# Side-chain replacements in a minibinder for a Paenibacillus DUF6572 protein

The target is a DUF6572 domain-containing protein from Paenibacillus, and the sequence used here may represent a single domain. Its binding site comprises a sheet with an accessible edge, neighboring helices and loops, and the N-terminal segment.

Target sequence: MENFLAITNLDLIDFISIHMPSNTTRLSIVDDLDWSDVESHLGLMQTKVYRYLDFVESGNMDEQYPKYSNRPIEITIYAEYPIPEIGMKLIKNLKDYALRENDISLVWLRHNDVEADT

Starting binder, 91 residues: GKLLVNVIETYTYGDYLEVIARQRMKIDLYSPEAKKIIERRLEKVKLVAKGQAEGILSVESEIILDYEKGEAEIIVKIIAKTPEALEAEAQ

Folding the sequences together gives this model.
Amino acid sequence: MENFLAITNLDLIDFISIHMPSNTTRLSIVDDLDWSDVESHLGLMQTKVYRYLDFVESGNMDEQYPKYSNRPIEITIYAEYPIPEIGMKLIKNLKDYALRENDISLVWLRHNDVEADT
Amino acid sequence: GKLLVNVIETYTYGDYLEVIARQRMKIDLYSPEAKKIIERRLEKVKLVAKGQAEGILSVESEIILDYEKGEAEIIVKIIAKTPEALEAEAQ
């Protein structure tokens, strides 16, 4: 399988890193889709987030990437396009689930320089 | 299936940090679309790399083509100030 960065690649953790400003392990999702197909996009977003949560909860992250362990964990969605209200509602539900069930933070960031308050 | 994971490395030197993001991708380098595909991928790697730090001083990138293997390697290197250095400047 080719190693594509994107929310459509459900078999990939797009990036794992140490986010120095917050001293967290960051698991990045690159969301490069416009919202022309809202239902499909919501499904991809949910499934991608669940695959990331499983990567952590299964112990695979700690086993395979011990250098990136022993820090708070943050899943960060890098959104290229503005997220519609229904997408924001899904993110809020996923954020609550990730924090409550796994003690994992979920946030999103806008791709371009017009993103000021997310 | 086994998940694939791309790694971003971060190093510190005094008041500075270095962020290195790498992605290797299979691509038909003889396709007329290859350049556009590689360039779009580079922009995504830059986006994520820039997100790992604040106080960015430089962004450098390199693309390495391997025609024998049909691969492109994208490398983005960020130099930035450490959080501590940024805090000191704000005071």
């Amino acid at each position: 399988m080719e190693n594509f960065l994107a929310i459509t690649n459900l078999d990939l953790i797009d990036f794992i890193s140490i986010h120095m400003p917050s001293n967290t392990t960051r698991l990045s999702i690159v969301d490069d889709l416009d919202w022309s197909d809202v239902e499909s996009h919501l499904g991809l977003m949910q499934t991608k987030v669940y695959r990331y949560l499983d990567f952590v909860e299964s112990g695979n992250m700690d086993e395979q990437y011990p250098k990136y362990s022993n820090r708070p964990i943050e899943i960060t969605i890098y959104a290229e396009y503005p997220i519609p209200e229904i997408g924001m509602k899904l993110i809020k539900n996923l954020k609550d689930y990730a924090l409550r069930e796994n003690d994992i933070s979920l946030v999103w960031l806008r791709h371009n320089d017009v993103e000021a308050d997310t | 299936g086994k998940l694939l994971v791309n790694v971003i490395e971060t190093y510190t030197y005094g008041d500075y940090l270095e962020v290195i993001a790498r992605q290797r991708m299979k691509i038909d380098l003889y396709s007329p679309e290859a350049k556009k595909i590689i360039e779009r991928r580079l922009e995504k790697v830059k986006l994520v790399a820039k997100g790992q730090a604040e106080g960015i001083l430089s962004v450098e990138s390199e693309i390495i083509l391997d025609y024998e293997k049909g691969e492109a390697e994208i490398i983005v290197k960020i130099i930035a100030k450490t959080p501590e250095a940024l805090e000191a400047e704000a005071q």

None of these binders has been made or assayed, and all structures and outcomes are computed.

In the starting model, binder residues 4 to 8 form backbone hydrogen bonds with target D11, I13 and I16. The binder's first helix lies across target F15, V30 and Y78. Each trial is compared with the parent sequence, meaning the best design so far, and replacements always refer to the binder.

## Trial 1: V7L

Calculations indicate that V7L is about neutral toward complex formation. Valine, in the binder's first strand, rests against target I16, Y65 and Y68. Leucine keeps both tyrosines but loses I16, while binder L3 gains target L12. The parent sequence is unchanged.

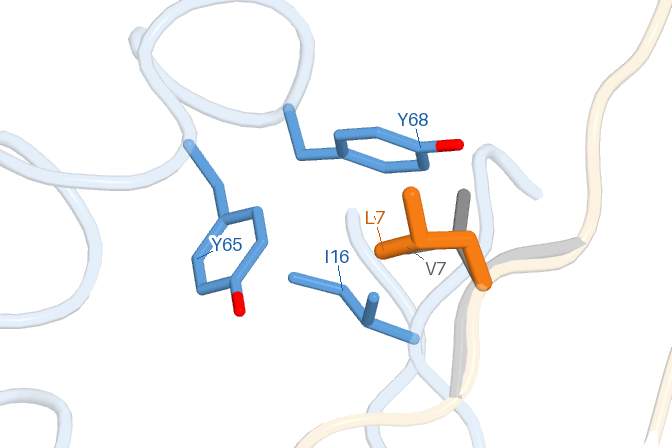
V7L beside target I16, Y65 and Y68, with the old side chain in gray, the new one in orange and target residues in blue. Here and below, any dashes link polar atoms that lie close in one sampled model; the discussion ignores those that don't recur across predictions.

## Trial 2: V45W

The prediction for V45W is a large setback. Valine in the first helix sits against target F15, whereas tryptophan meets target L5 instead. The indole is probably too bulky for the space over F15, and valine stays.

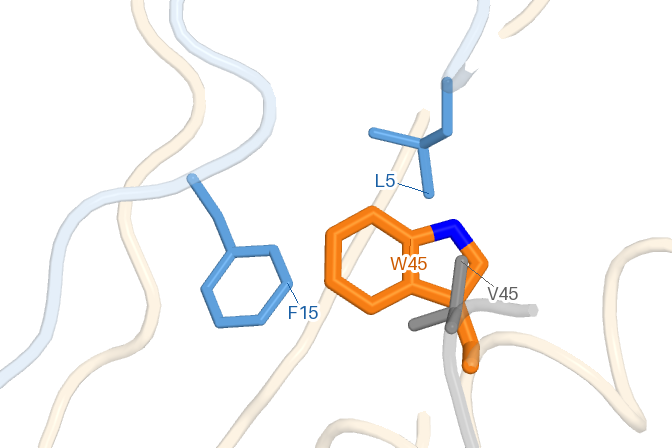
V45W with target L5 and F15.

## Trial 3: L47F/V59I

The L47F/V59I form is predicted to grip the target more tightly. Leucine 47, on the first helix, touches target Y78 and H111; phenylalanine spreads over Y78, A79, E80 and V114. Binder position 59, in the third strand, makes no lasting contact before or after. The broad aromatic face is a plausible cause, although neither replacement is tried alone. Both enter the parent sequence.

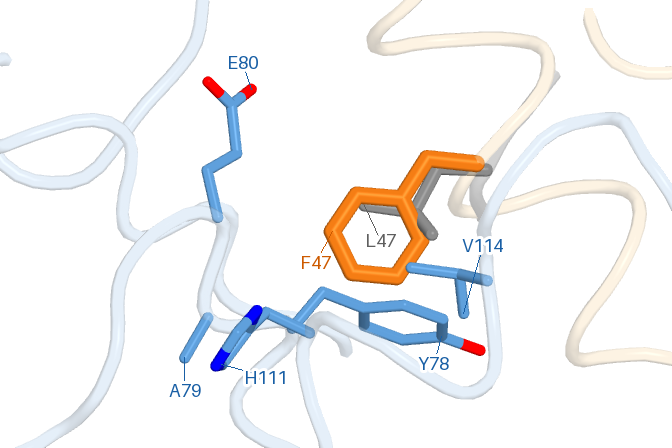
L47F with target Y78, A79, E80, H111 and V114.

## Trial 4: I8V

Calculations indicate that I8V disfavors complex formation. This first-strand position keeps its contacts with target F15 and S17 and its backbone hydrogen bonds. Elsewhere, binder K2 gains target Q64 and binder R41 loses target E2. Valine, one carbon smaller, may fill the same space less completely. Isoleucine is retained.

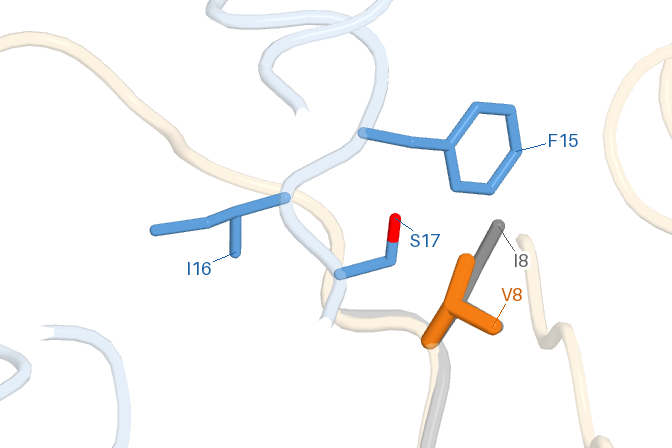
I8V with target F15, I16 and S17.

## Trial 5: N6V/I27L

For N6V/I27L, the computed result is a large setback. Valine 6 preserves the strand pairing and the contact with target F15, but lacks the amide that hydrogen-bonds to the backbone of target D14. Binder loop residue 27 gives up only a glancing contact with target M1. The lost hydrogen bond is the likelier cause, though the pair cannot establish this. Neither is kept.

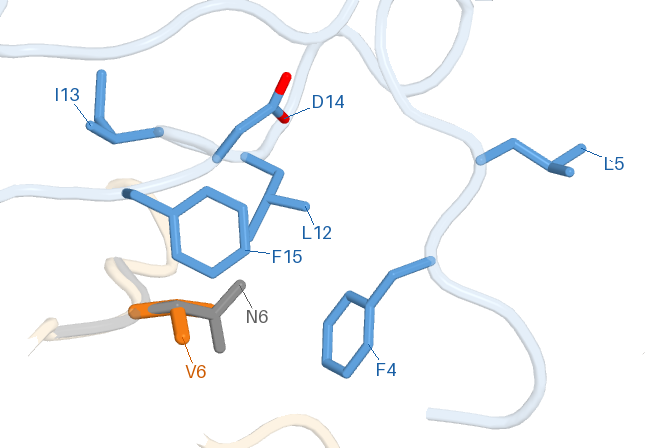
N6V with target residues including I13, D14 and F15.

## Trial 6: Q23L

The Q23L binder is expected to hold the target more tightly. In the parent sequence, this second-strand glutamine touches target L5 and F15 and hydrogen-bonds to the backbone of target F4. Leucine keeps only L5, but binder N6 and the backbone of binder R24 gain hydrogen bonds to target N3, and binder L4 meets target M1. A nonpolar side chain may let the target's N-terminal segment settle more favorably. Q23L is carried forward.

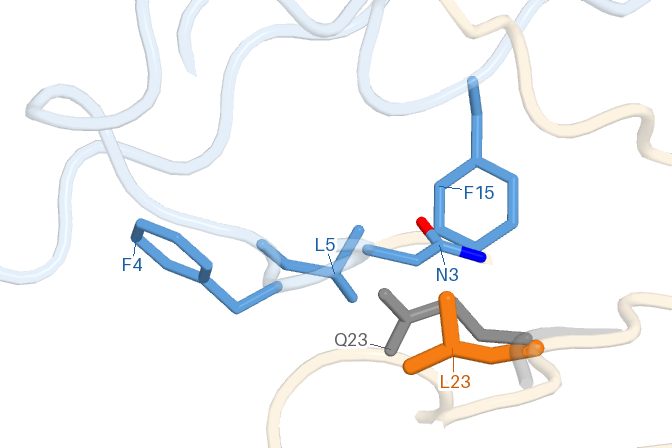
Q23L with target N3, F4, L5 and F15.

## Trial 7: T10S/F47E

By calculation, T10S/F47E disfavors complex formation. Serine, in the first strand, loses threonine's packing against target M20. Glutamate retains target Y78 and hydrogen-bonds to H111, but gives up A79, E80 and R110. A negative charge near target E80 may be unfavorable, although either replacement could contribute. Both are dropped.

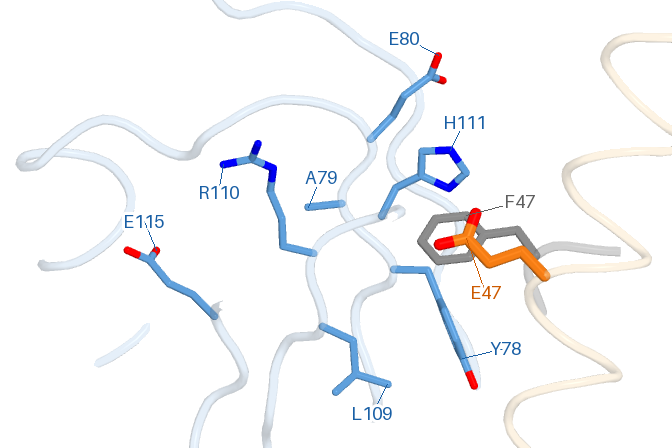
F47E with target residues including Y78, E80, R110 and H111.

## Trial 8: E43T

E43T amounts to a neutral change in the prediction. Neither side chain at this first-helix position engages the target consistently, which may explain the indifference. The parent sequence stands.

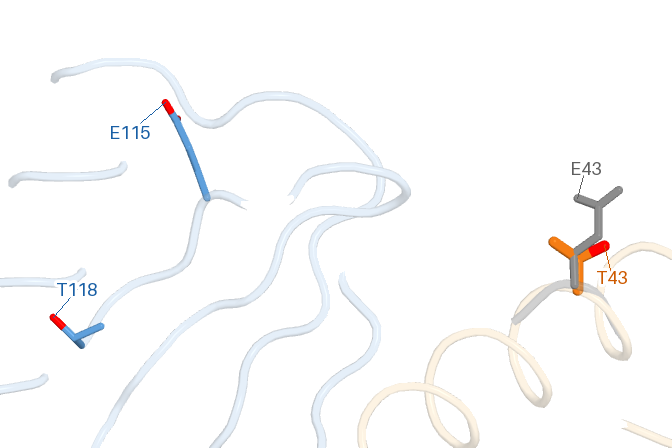
E43T with target E115 and T118.

## Trial 9: A21V/V48I

The A21V/V48I form is predicted to grip far less tightly. Valine 21, in the second strand, packs against target F15, which alanine only grazes. Isoleucine 48, in the first helix, adds target V30 to F15 and Y78. Meanwhile, binder V7 and I8 lose target Y68, and binder N6 loses target N3. Extra bulk around F15 may displace the first strand, but the two replacements cannot be separated, and neither is adopted.

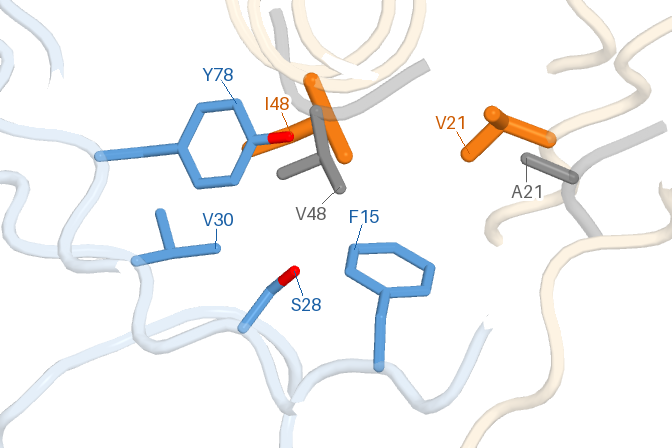
V48I and A21V with target F15, S28, V30 and Y78.

## Trial 10: R24L

Calculations indicate that R24L works against complex formation. This second-strand residue hydrogen-bonds to target N3 through its backbone in both forms, so the contacts do not explain the result. Arginine stays.

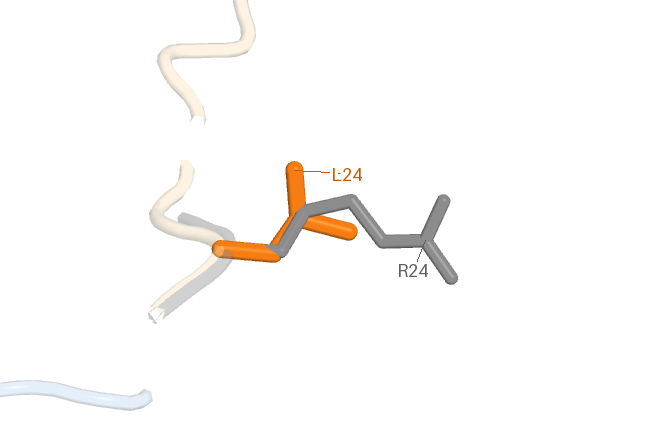
R24L, with no target residue near enough to be drawn.

## Trial 11: R40K

The modelled outcome of R40K is a setback. Arginine in the first helix forms a salt bridge with target E80. Lysine pairs with target E2 instead, and binder R24 loses its bond to target N3. Since the charge is conserved, arginine's reach or hydrogen-bonding geometry may matter. The parent sequence keeps R40.

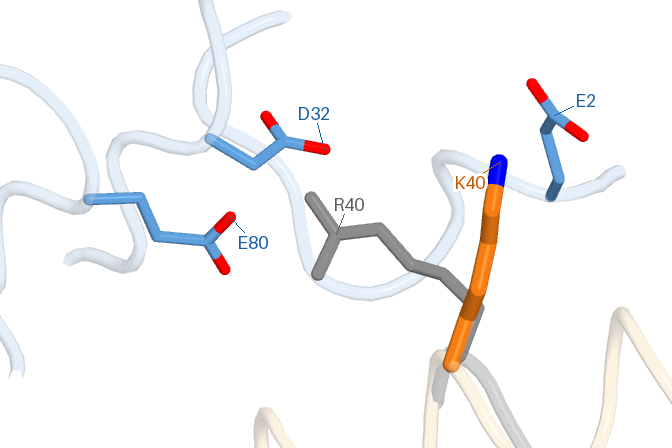
R40K with target E2, D32 and E80.

## Trial 12: L4E/F47R

The L4E/F47R binder is expected to hold the target about as tightly as the parent sequence. Glutamate at loop position 4 keeps the backbone pairing but sheds contacts with target M1, N3 and L12. Arginine 47 lies against target Y78 and H111 and hydrogen-bonds to the backbones of A79 and L109. These bonds may offset the lost packing. The pair is not carried forward.

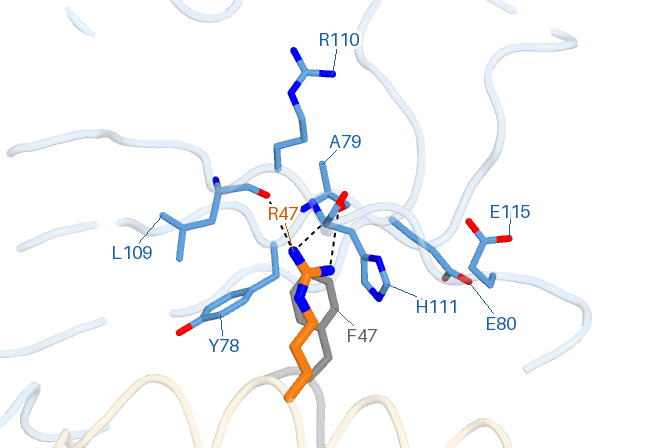
F47R with target residues including Y78, A79, L109 and H111.

## Trial 13: V7Y

V7Y is calculated to disfavor complex formation. Valine nestles among target I16, Y65 and Y68, whereas tyrosine only brushes F15, I16 and Y68. Given that leucine is tolerated, the site seems to accept aliphatic groups more readily than a long, rigid phenol. Valine remains.

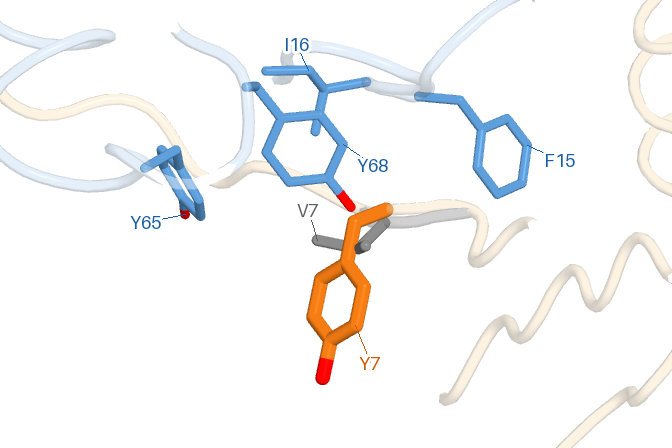
V7Y with target F15, I16, Y65 and Y68.

## Trial 14: I8V/E54Q

For I8V/E54Q, the prediction is a large setback. Valine 8 still touches target F15 and S17, but its backbone bond to target Y68 disappears. Binder loop residue 54 contacts target P21 in either form. I8V alone is unfavorable in an earlier parent sequence and probably contributes here, while the share of E54Q is uncertain. Both are discarded.

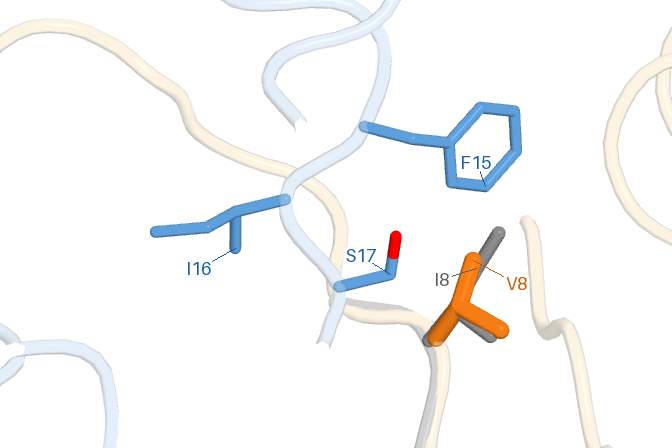
I8V beside target F15, I16 and S17.

## Trial 15: R41Q

The R41Q form is predicted to grip the target more tightly. In the parent sequence, this first-helix arginine touches only target F4. Glutamine contacts both F4 and L5 and hydrogen-bonds to the L5 backbone. Binder M25 and I27 also gain target F4, and binder L23 gains target N3, although binder L4 loses target M1. The shorter, neutral amide appears to help seat the target's N-terminal segment. R41Q joins the parent sequence.

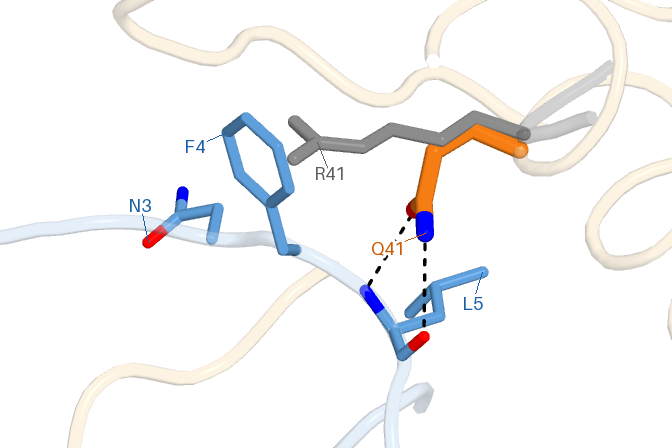
R41Q with target N3, F4 and L5.

## Trial 16: T10S/F47H

Calculations indicate that T10S/F47H is roughly neutral toward complex formation. Serine only skims target I18 and M20, while histidine keeps target Y78 and H111 from phenylalanine's wider footprint. Because trial 7 also includes T10S, glutamate becomes the likelier cause of that setback, though the parent sequences differ. Neither replacement is kept.

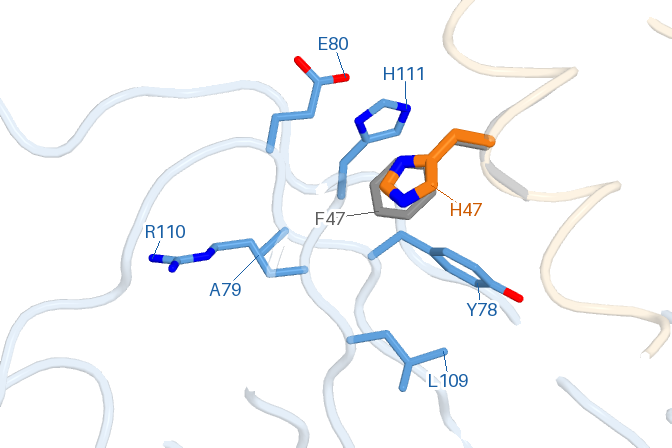
F47H with target residues including Y78, E80 and H111.

## The resulting design

The best design is that of trial 15, which carries Q23L/R41Q/L47F/V59I. It is predicted to be far better than the starting binder, and its interface is modelled with confidence.

Final binder: GKLLVNVIETYTYGDYLEVIARLRMKIDLYSPEAKKIIERQLEKVKFVAKGQAEGILSIESEIILDYEKGEAEIIVKIIAKTPEALEAEAQ

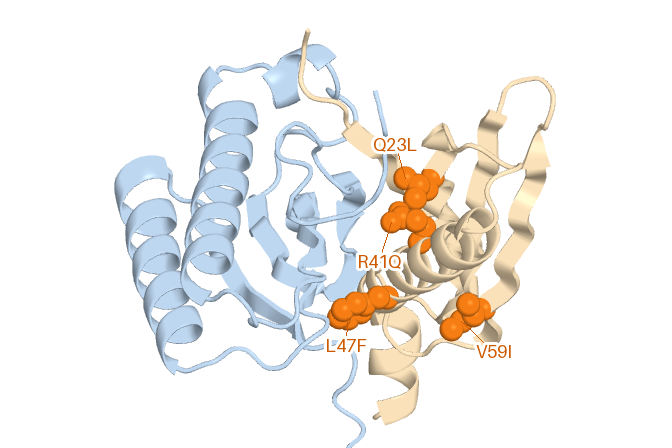
The whole final complex, with the target in pale blue, the binder in pale orange and side chains that differ from the start as orange spheres.

## What the target wants from a binder

The predictions favor a binder strand paired with target residues 11 to 16. Along it they favor valine or leucine over tyrosine at position 7, isoleucine over valine at 8, and probably asparagine at 6 to bond with the backbone of target D14.

Over target F15, compact side chains fare best: binder A21, V45 and V48. Tryptophan at 45 and the joint enlargement of 21 and 48 are strongly disfavored. Beside the target's N-terminal segment, the models prefer leucine at binder position 23 and glutamine at 41, combining nonpolar packing with a hydrogen bond to the target backbone.

Against target Y78 and H111, binder position 47 appears to accept phenylalanine, histidine or arginine, while glutamate is probably best avoided; all this evidence comes from paired replacements. Finally, the predictions favor arginine over leucine at binder position 24 and over lysine at 40, even though R24 bonds only through its backbone and the R40 salt bridge is not among the final contacts.